# A Nanobody on the Strand Face of a Bacterial N-Acetyltransferase

The surface covered here is mostly β-strand, bordered by loops and the start of a helix. It is a mixed patch: greasy side chains and aromatic rings lie beside charged residues, and strand backbone is open to hydrogen bonding. The target is an N-acetyltransferase from bacteria, and the binder is a nanobody, a single antibody domain that makes contact mainly through three loops, CDR1, CDR2 and CDR3.

Target sequence: MSSDEITITNNPEKGRYETTVDGKLALLEYRDAGGQRYYTHTEVPPALEGRGIGSRLACAALDEAQAQQLSIVPLCPFVRSYIDRHPEYKPLVKF
Starting nanobody: QVQLVETGGGLVQAGGSLRLSCAASGNVSNIFILGWYRQAPGKQRELVAAISSKGNTAYADSVQGRFTISRDNAKNAVYLQMNSLTPEDTAVYFCNALAPVPTRHSGLLQYWGQGTQVTVSS

The two are predicted to dock like this:
Amino acid sequence: MSSDEITITNNPEKGRYETTVDGKLALLEYRDAGGQRYYTHTEVPPALEGRGIGSRLACAALDEAQAQQLSIVPLCPFVRSYIDRHPEYKPLVKF
Amino acid sequence: QVQLVETGGGLVQAGGSLRLSCAASGNVSNIFILGWYRQAPGKQRELVAAISSKGNTAYADSVQGRFTISRDNAKNAVYLQMNSLTPEDTAVYFCNALAPVPTRHSGLLQYWGQGTQVTVSS
């Protein structure tokens, strides 16, 4: 039995992917302009570090960008590192 | 409205350097992302580099390690240091600013400069 299901949701009103775990909010912020999605900030509270939550946020964001064929700009250092480790997302970076 | 004015373009020999500057004026208090794009003849405009208000950067693979974007938030200015230039860098370079839409949309307003020509000769 596992009660640790993590659900990532896209909150377009706030421009972020988010999840709440143990009452603490983790997020990946984005802004859209000109057909591009700019990933600008990732924040995982220190108490939630080491659980892979940042990677879950990045995966959800990049999978949605891939499904929608968005062009992305990874300004966020975490997302940039994630793409370096998961090069299947590199075609989304259409500089 | 926001106005962007680029300076620093010109003719340079391969291997040389240029520094582009862009000053933003007008209603500039909320500029979120500043960037440089370029367009060579017959090609689509492409992002060269972008920088957030927090100083995080992104670069096109073709310029990584040779170009450095920076910003001065107090002056609402963005700069592009271009080193080790090659003829493939020849293009019109455009300054770009992204600001929040006032009506609470999730999107950004895009503003463009008029462009400055960079020509790299062999």
């Amino acid at each position: 039995m596992s009660s640790d299901e993590i659900t990532i949701t896209n909150n377009p009103e706030k421009g972020r992917y988010e999840t709440t775990v143990d009452g603490k909010l983790a997020l990946l912020e984005y802004r859209d302009a000109g057909g591009q999605r700019y990933y600008t900030h990732t924040e995982v509270p220190p108490a939630l570090e080491g659980r892979g939550i940042g990677s879950r946020l990045a995966c959800a964001a990049l999978d949605e960008a891939q499904a929608q064929q968005l062009s992305i700009v990874p300004l966020c250092p975490f997302v940039r590192s994630y793409i370096d480790r998961h090069p299947e997302y590199k075609p989304l970076v259409k500089f | 409205q926001v106005q962007l004015v680029e300076t620093g373009g010109g003719l340079v020999q391969a291997g040389g350097s240029l520094r582009l500057s862009c000053a933003a004026s007008g209603n500039v208090s909320n500029i979120f992302i500043l960037g440089w794009y370029r367009q060579a003849p017959g090609k689509q405009r492409e992002l060269v580099a972008a920088i957030s208000s927090k100083g995080n950067t992104a670069y096109a693979d073709s310029v990584q390690g040779r170009f450095t974007i920076s910003r001065d938030n107090a002056k609402n200015a963005v700069y592009l240091q271009m080193n080790s230039l090659t003829p493939e860098d020849t293009a019109v370079y455009f300054c770009n600013a992204l600001a929040p839409v006032p009506t609470r949309h999730s999107g950004l307003l895009q503003y463009w400069g008029q462009g400055t020509q960079v020509t790299v000769s062999s």

Residue numbers simply count along each chain as shown. On the target, Y38 and L75 form a greasy centre, with A33 beside it. R31 and D32 supply charge, while V73, P77 and F95 offer further nonpolar surface. The starting binder meets the centre with I33 (CDR1) and L98 (CDR3). L108 (CDR3) lies against R31 and A33, N56 (CDR2) covers P77, and the framework residues L47 and A60 reach F95.

Both the structures and the effect of each sequence change are computed, inferred from a structure prediction model's confidence in the interface; nothing here was measured. Each variant below is compared with the best design so far.

## 1. L98W + L108M

Both swaps are in CDR3. L98 packs against target A33 and Y38; L108 packs against R31 and A33 and pairs with D32, backbone to backbone. With both changed, the modelled interaction gets much weaker, and the starting design remains the best so far. The model no longer settles on a reliable placement, so there are no new contacts to read. Tryptophan is far bulkier than leucine and may not fit at 98, but this pair cannot separate the two swaps.

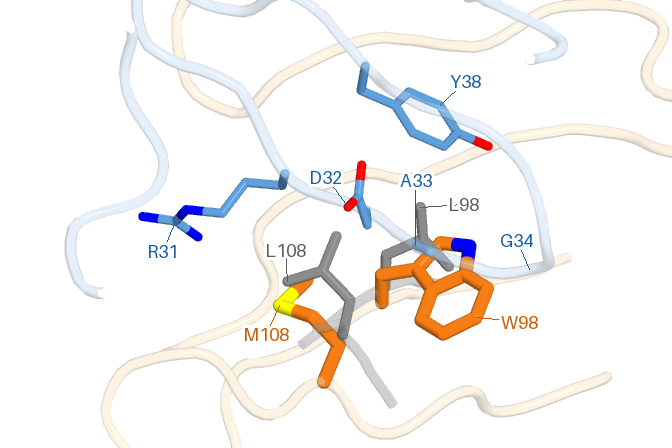
Close-up of L98W + L108M near target residues R31, D32, A33, G34 and Y38, with old side chains gray, new ones orange and the target's blue. Throughout, dashed lines are the polar contacts of just the one model drawn; some don't hold up in repeat predictions, and the text doesn't count them.

## 2. A50G + I51V

These neighbours in CDR2 each make only slight contact with target L75. Trimming both side chains leaves the modelled interaction much weaker, so the starting design is kept. Again the predicted placement is unreliable. Glycine loosens the backbone and valine is smaller than isoleucine, so the loop may lose some of its support; which swap matters more is unknown.

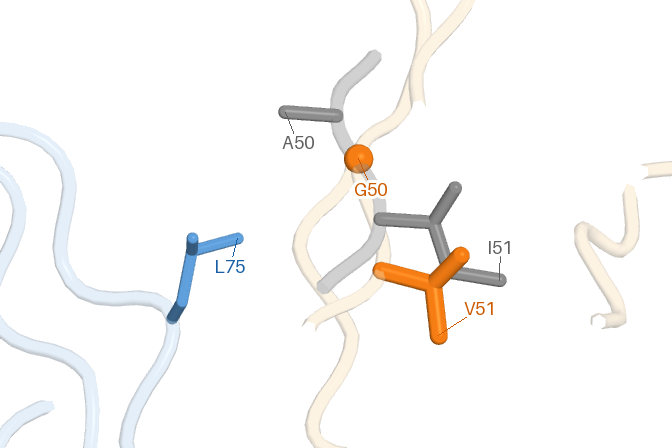
Close-up of A50G + I51V beside target residue L75.

## 3. L98F

Here L98, which packs on A33 and Y38, is changed alone, to phenylalanine. The modelled interaction gets much weaker, and the starting design stays in place. Yet F98 touches the same two target residues, so the contacts do not explain the drop. One possibility is that the larger, flat ring fits this spot less well than leucine's compact branched side chain.

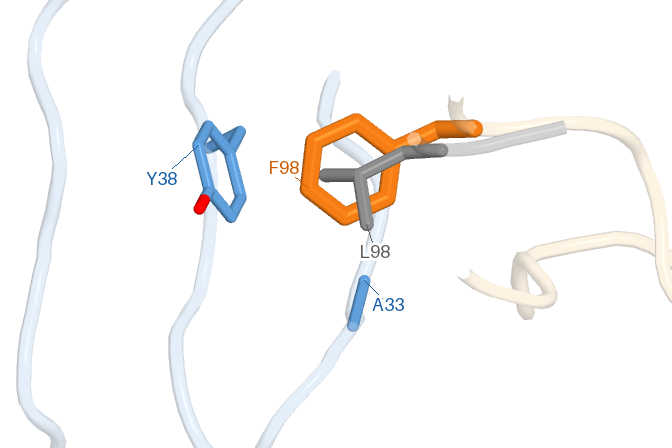
Close-up of L98F against target residues A33 and Y38.

## 4. I33V

I33, in CDR1, packs on both Y38 and L75 in the target's greasy centre. Valine is the same kind of side chain, one carbon shorter. Even so, the modelled interaction gets much weaker, and the variant is not carried forward. V33 still packs on L75 but no longer on Y38, probably because it is too small to fill the space between them.

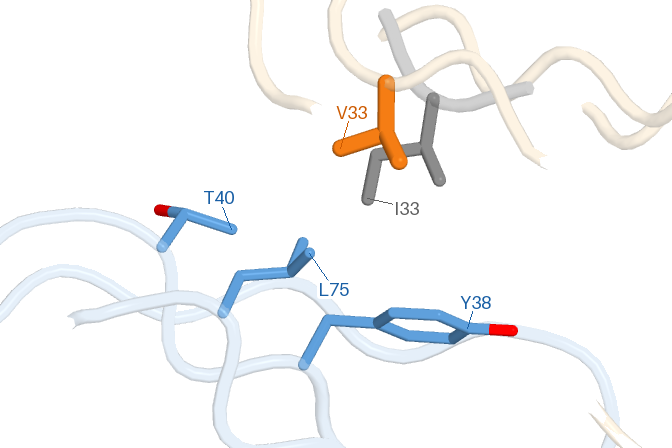
Close-up of I33V near target residues Y38, T40 and L75.

## 5. K54R + Q110E

K54 (CDR2) lies near target H41, and Q110 (CDR3) lies near G34, both in slight contact. With the two swaps together, the modelled interaction gets stronger, and this variant becomes the best design so far. R54 now packs on H41. E110 packs on A33, and its side chain hydrogen-bonds to the backbone of G34. Both ends of the interface gain contacts, which probably helps, though the share owed to each swap is unresolved.

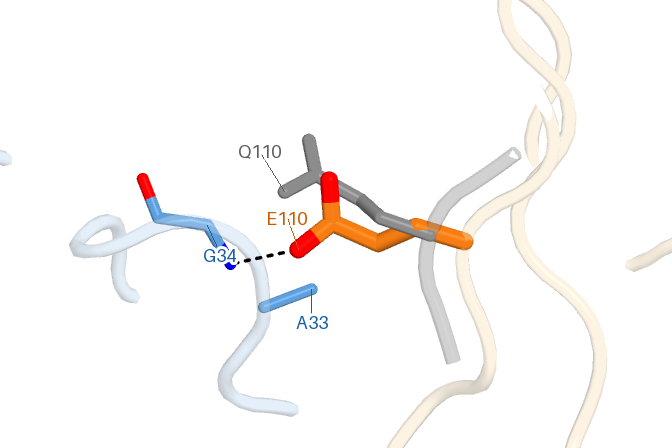
Close-up of Q110E near target residues A33 and G34.

## 6. I51F + L98F

This variant puts phenylalanine at two positions: I51, which only grazes L75, and L98, which packs on A33 and Y38. The modelled interaction gets much weaker, and the best design so far is unchanged. F98 keeps its old contacts and adds G34, and R54 forms a salt bridge with target E29. Against that, F51 has no steady contact, and E110 loses its hydrogen bond to G34. The added bulk may push CDR3 out of place; L98F alone also weakened the prediction.

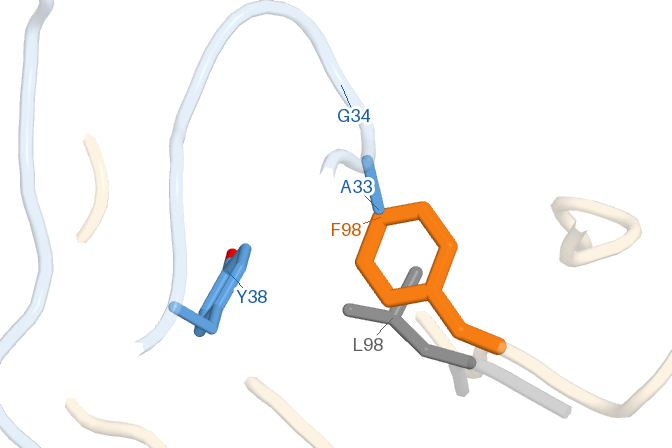
Close-up of L98F in the double variant, near target residues A33, G34 and Y38.

## 7. E110Y

E110 packs on A33 and hydrogen-bonds through its side chain to the backbone of G34. Tyrosine replaces its negative charge with a large polar ring. The modelled interaction gets much weaker, so E110 stays. This happens although Y110 packs on A33 and G34 and hydrogen-bonds to both Y38 and the backbone of A33. Elsewhere in CDR3, H105 lets go of K14 and R31, and S106 loses its hydrogen bond to the backbone of P12. The larger ring may disturb the loop more than its own contacts repay.

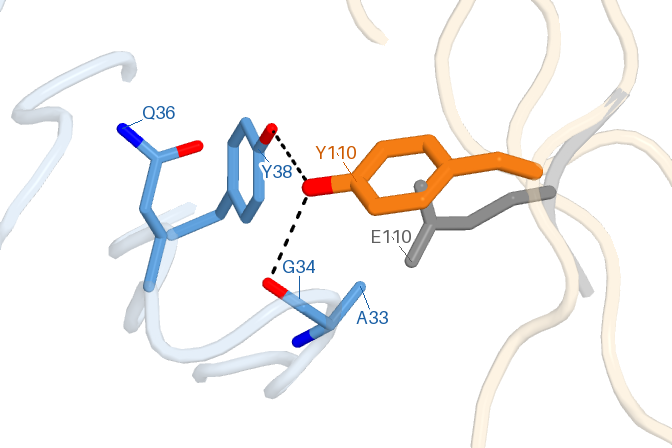
Close-up of E110Y near target residues A33, G34, Q36 and Y38.

## 8. N56F

N56, in CDR2, packs on target P77. Phenylalanine offers a much larger greasy surface there. The modelled interaction hardly changes, and N56 is kept. F56 packs on L75 as well as P77, but in CDR3 H105 loses its contacts with K14 and R31, and S106 its backbone pairing with D32. The local gain and the distant losses may roughly cancel.

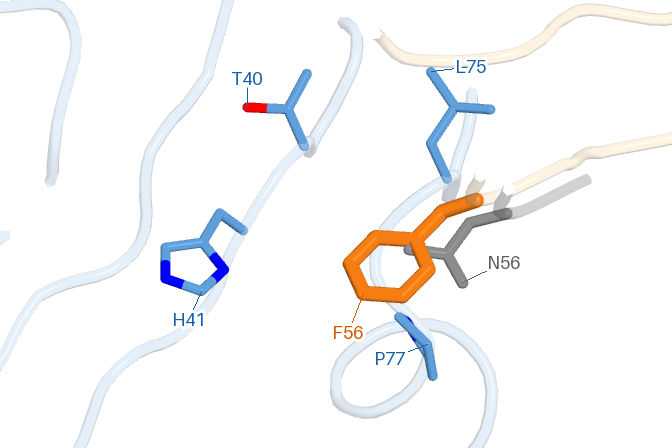
Close-up of N56F near target residues T40, H41, L75 and P77.

## 9. I33D

I33 returns to the test, still packed between Y38 and L75. This time the swap brings in a short, negatively charged side chain. The modelled interaction gets much weaker, and isoleucine remains. The binder's placement is no longer predicted with confidence. A charge buried among greasy neighbours is costly, which is the likely reason.

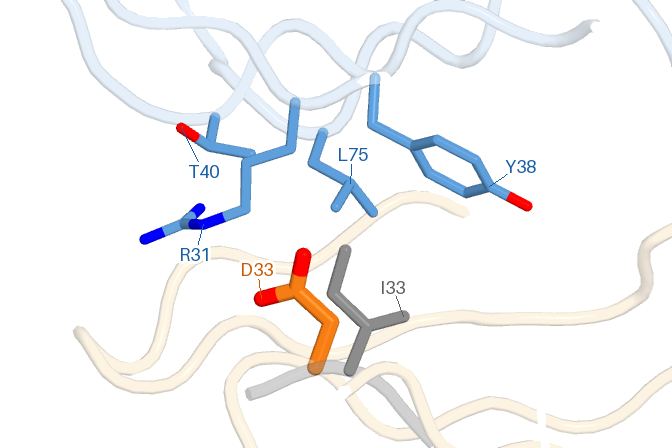
Close-up of I33D near target residues R31, Y38, T40 and L75.

## 10. N56D

At position 56, asparagine gives way to aspartate, which is nearly the same size but negatively charged. N56 packs on P77. The modelled interaction gets stronger, and N56D joins the best design so far. D56 packs on P77 just as asparagine did, so the contacts do not show where the gain comes from.

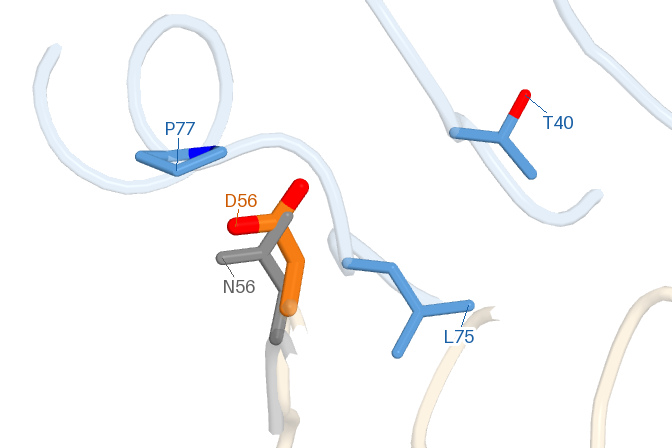
Close-up of N56D near target residues T40, L75 and P77.

## 11. G107L

G107, in CDR3, has no side chain beyond a hydrogen and only brushes target D32. Leucine adds a greasy one. The modelled interaction gets stronger, and L107 is carried forward. It packs on D32, while its neighbour L108 gives up its contact with A33. The likeliest benefit is simply more side chain at a spot that had almost none.

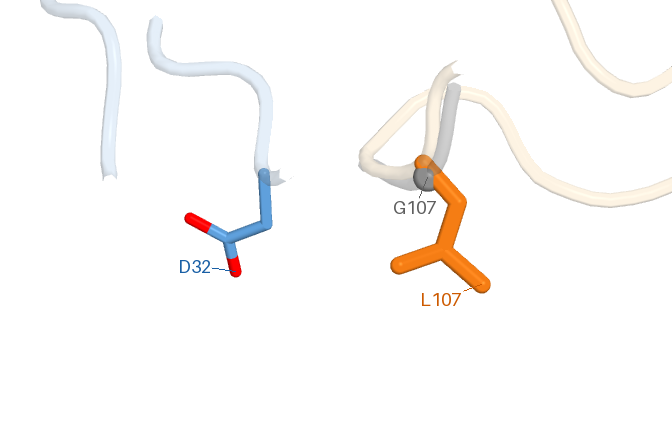
Close-up of G107L beside target residue D32.

## 12. F32E + H105S

F32 (CDR1) packs on R31. H105 (CDR3) packs on K14, and its backbone hydrogen-bonds to R31. Glutamate replaces the first and serine the second. The modelled interaction gets stronger, and the pair becomes part of the best design so far. E32 forms a salt bridge with R31, a natural match of opposite charges. S105 pairs with E13, backbone to backbone, and neighbouring S106 now packs on Y30 and hydrogen-bonds to D32, though its side chain lets go of the P12 backbone. The two swaps are not tested apart.

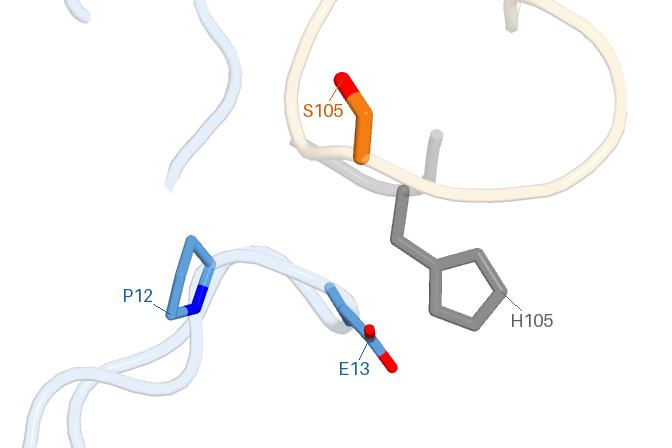
Close-up of H105S near target residues P12 and E13, with the old binder laid onto the new pose.

## 13. D56Y

D56 packs on P77. Tyrosine is larger and aromatic, and carries no charge. The modelled interaction stays about level, so D56 is retained. Y56 packs on both L75 and P77. Its wider contact may make up for whatever aspartate contributes, without adding to it.

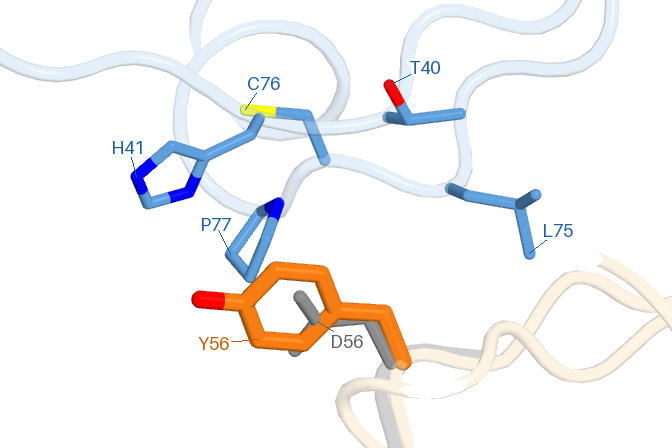
Close-up of D56Y near target residues T40, H41, L75, C76 and P77.

## 14. I51F + S52N

I51 and S52 are adjacent in CDR2, and each only grazes L75. Both swaps bring larger side chains. The modelled interaction gets weaker, and the original pair stays. F51 still only grazes L75, N52 lightly touches T40 and L75, and L107 packs more firmly on D32. Nothing in these contacts accounts for the loss.

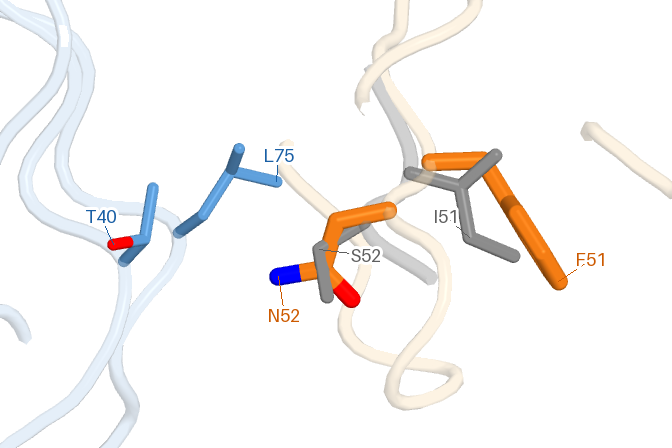
Close-up of I51F + S52N near target residues T40 and L75.

## 15. L108Q + E110L

L108 packs on R31 and pairs with D32 through its backbone; E110 hydrogen-bonds to the backbone of G34. The swaps make the first polar and the second greasy. The modelled interaction gets weaker, and neither is kept. Q108 holds on to both of its predecessor's contacts, whereas L110 only brushes G34. Leucine's side chain cannot hydrogen-bond, which may explain part of the loss, but the swaps are not separated.

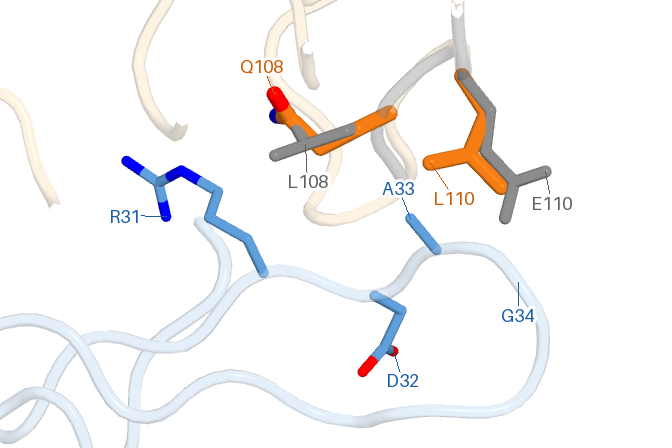
Close-up of L108Q + E110L near target residues R31, D32, A33 and G34.

## 16. S106L

S106 is well connected: its backbone pairs with P12 and D32, and its side chain packs on Y30 and hydrogen-bonds to D32. Leucine is larger and greasy. The modelled interaction gets weaker, and serine remains. L106 packs instead on E13, K14 and R31, while L108 regains A33 but loses its backbone pairing with D32. Trading serine's hydrogen bonds for greasy contact with largely charged residues is probably a poor exchange.

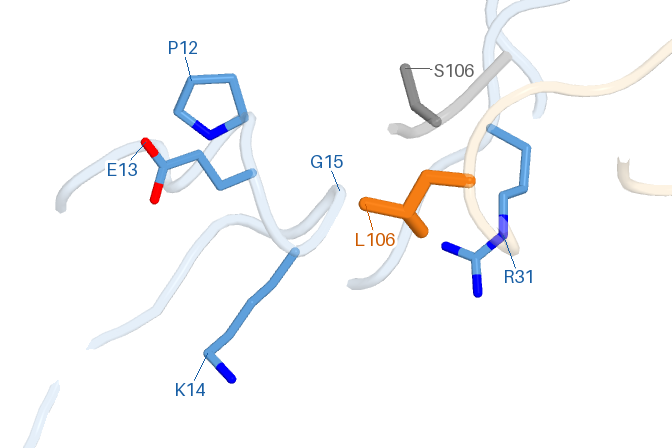
Close-up of S106L near target residues P12, E13, K14, G15 and R31, with the old binder laid onto the new pose.

## 17. L107M + L108W

L107 lightly touches D32, and L108 packs on R31 while pairing with D32 through its backbone. The swaps bring in a flexible methionine and a large tryptophan. The modelled interaction gets much weaker, and both leucines stay. W108 keeps the old contacts and adds Y38 and T40, but S106 loses its packing on Y30 and its side-chain hydrogen bond to D32. Tryptophan's bulk may be shifting the loop, though the pair leaves this open.

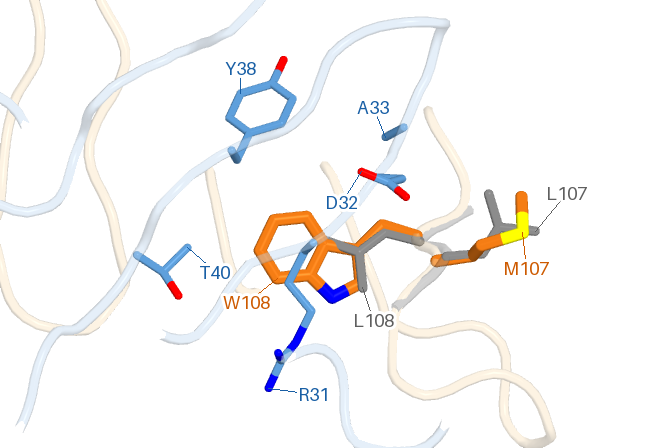
Close-up of L107M + L108W near target residues R31, D32, A33, Y38 and T40.

## The final design

The best design overall is the one reached with F32E + H105S, which also carries K54R, Q110E, N56D and G107L. Its modelled interaction is much stronger than that of the starting nanobody.

Final nanobody: QVQLVETGGGLVQAGGSLRLSCAASGNVSNIEILGWYRQAPGKQRELVAAISSRGDTAYADSVQGRFTISRDNAKNAVYLQMNSLTPEDTAVYFCNALAPVPTRSSLLLEYWGQGTQVTVSS

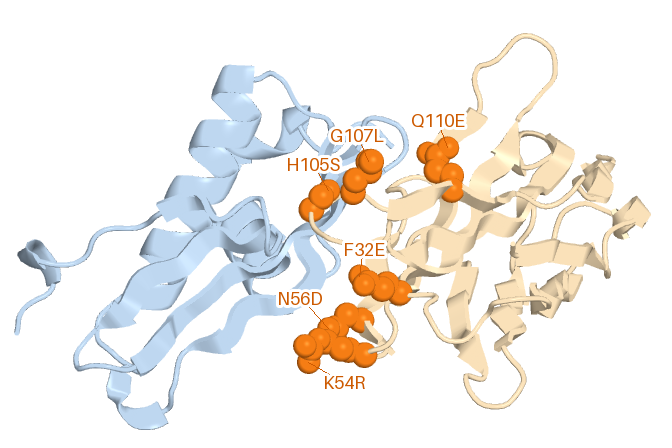
The whole final complex, with the target pale blue, the binder pale orange and the side chains that differ from the start shown as orange spheres.

## What this target wants from a binder

The predictions favor a snug, greasy core. Position 33 needs isoleucine's size and greasiness to meet Y38 and L75: both valine and aspartate weaken the model greatly. Position 98 favors leucine against A33 and Y38, and phenylalanine alone is enough to spoil it. The framework residues L47 and A60 add nonpolar contact at F95, though neither was varied.

Around that core, polarity and charge should match the target. Glutamate at 32 suits R31, with the caution that it arrived together with H105S. Serine at 106 suits the polar stretch around D32, and leucine there is worse. At 110, glutamate is the best choice seen, bonding to the G34 backbone. Tyrosine alone is much worse, while the evidence on glutamine and leucine comes from paired swaps.

Some positions are more forgiving. At 56, aspartate is favored over asparagine, yet tyrosine does about as well as aspartate. At 107, leucine improves on glycine. Leucine at 108 is the safest choice, though its replacements were tested only in pairs.

The main things to avoid are charge in the greasy centre, large rings at 98 or 110, and changes to CDR2 positions 50 to 52, where every combination tried weakens the prediction. New contacts alone are a poor guide: several variants gain them and still fare worse.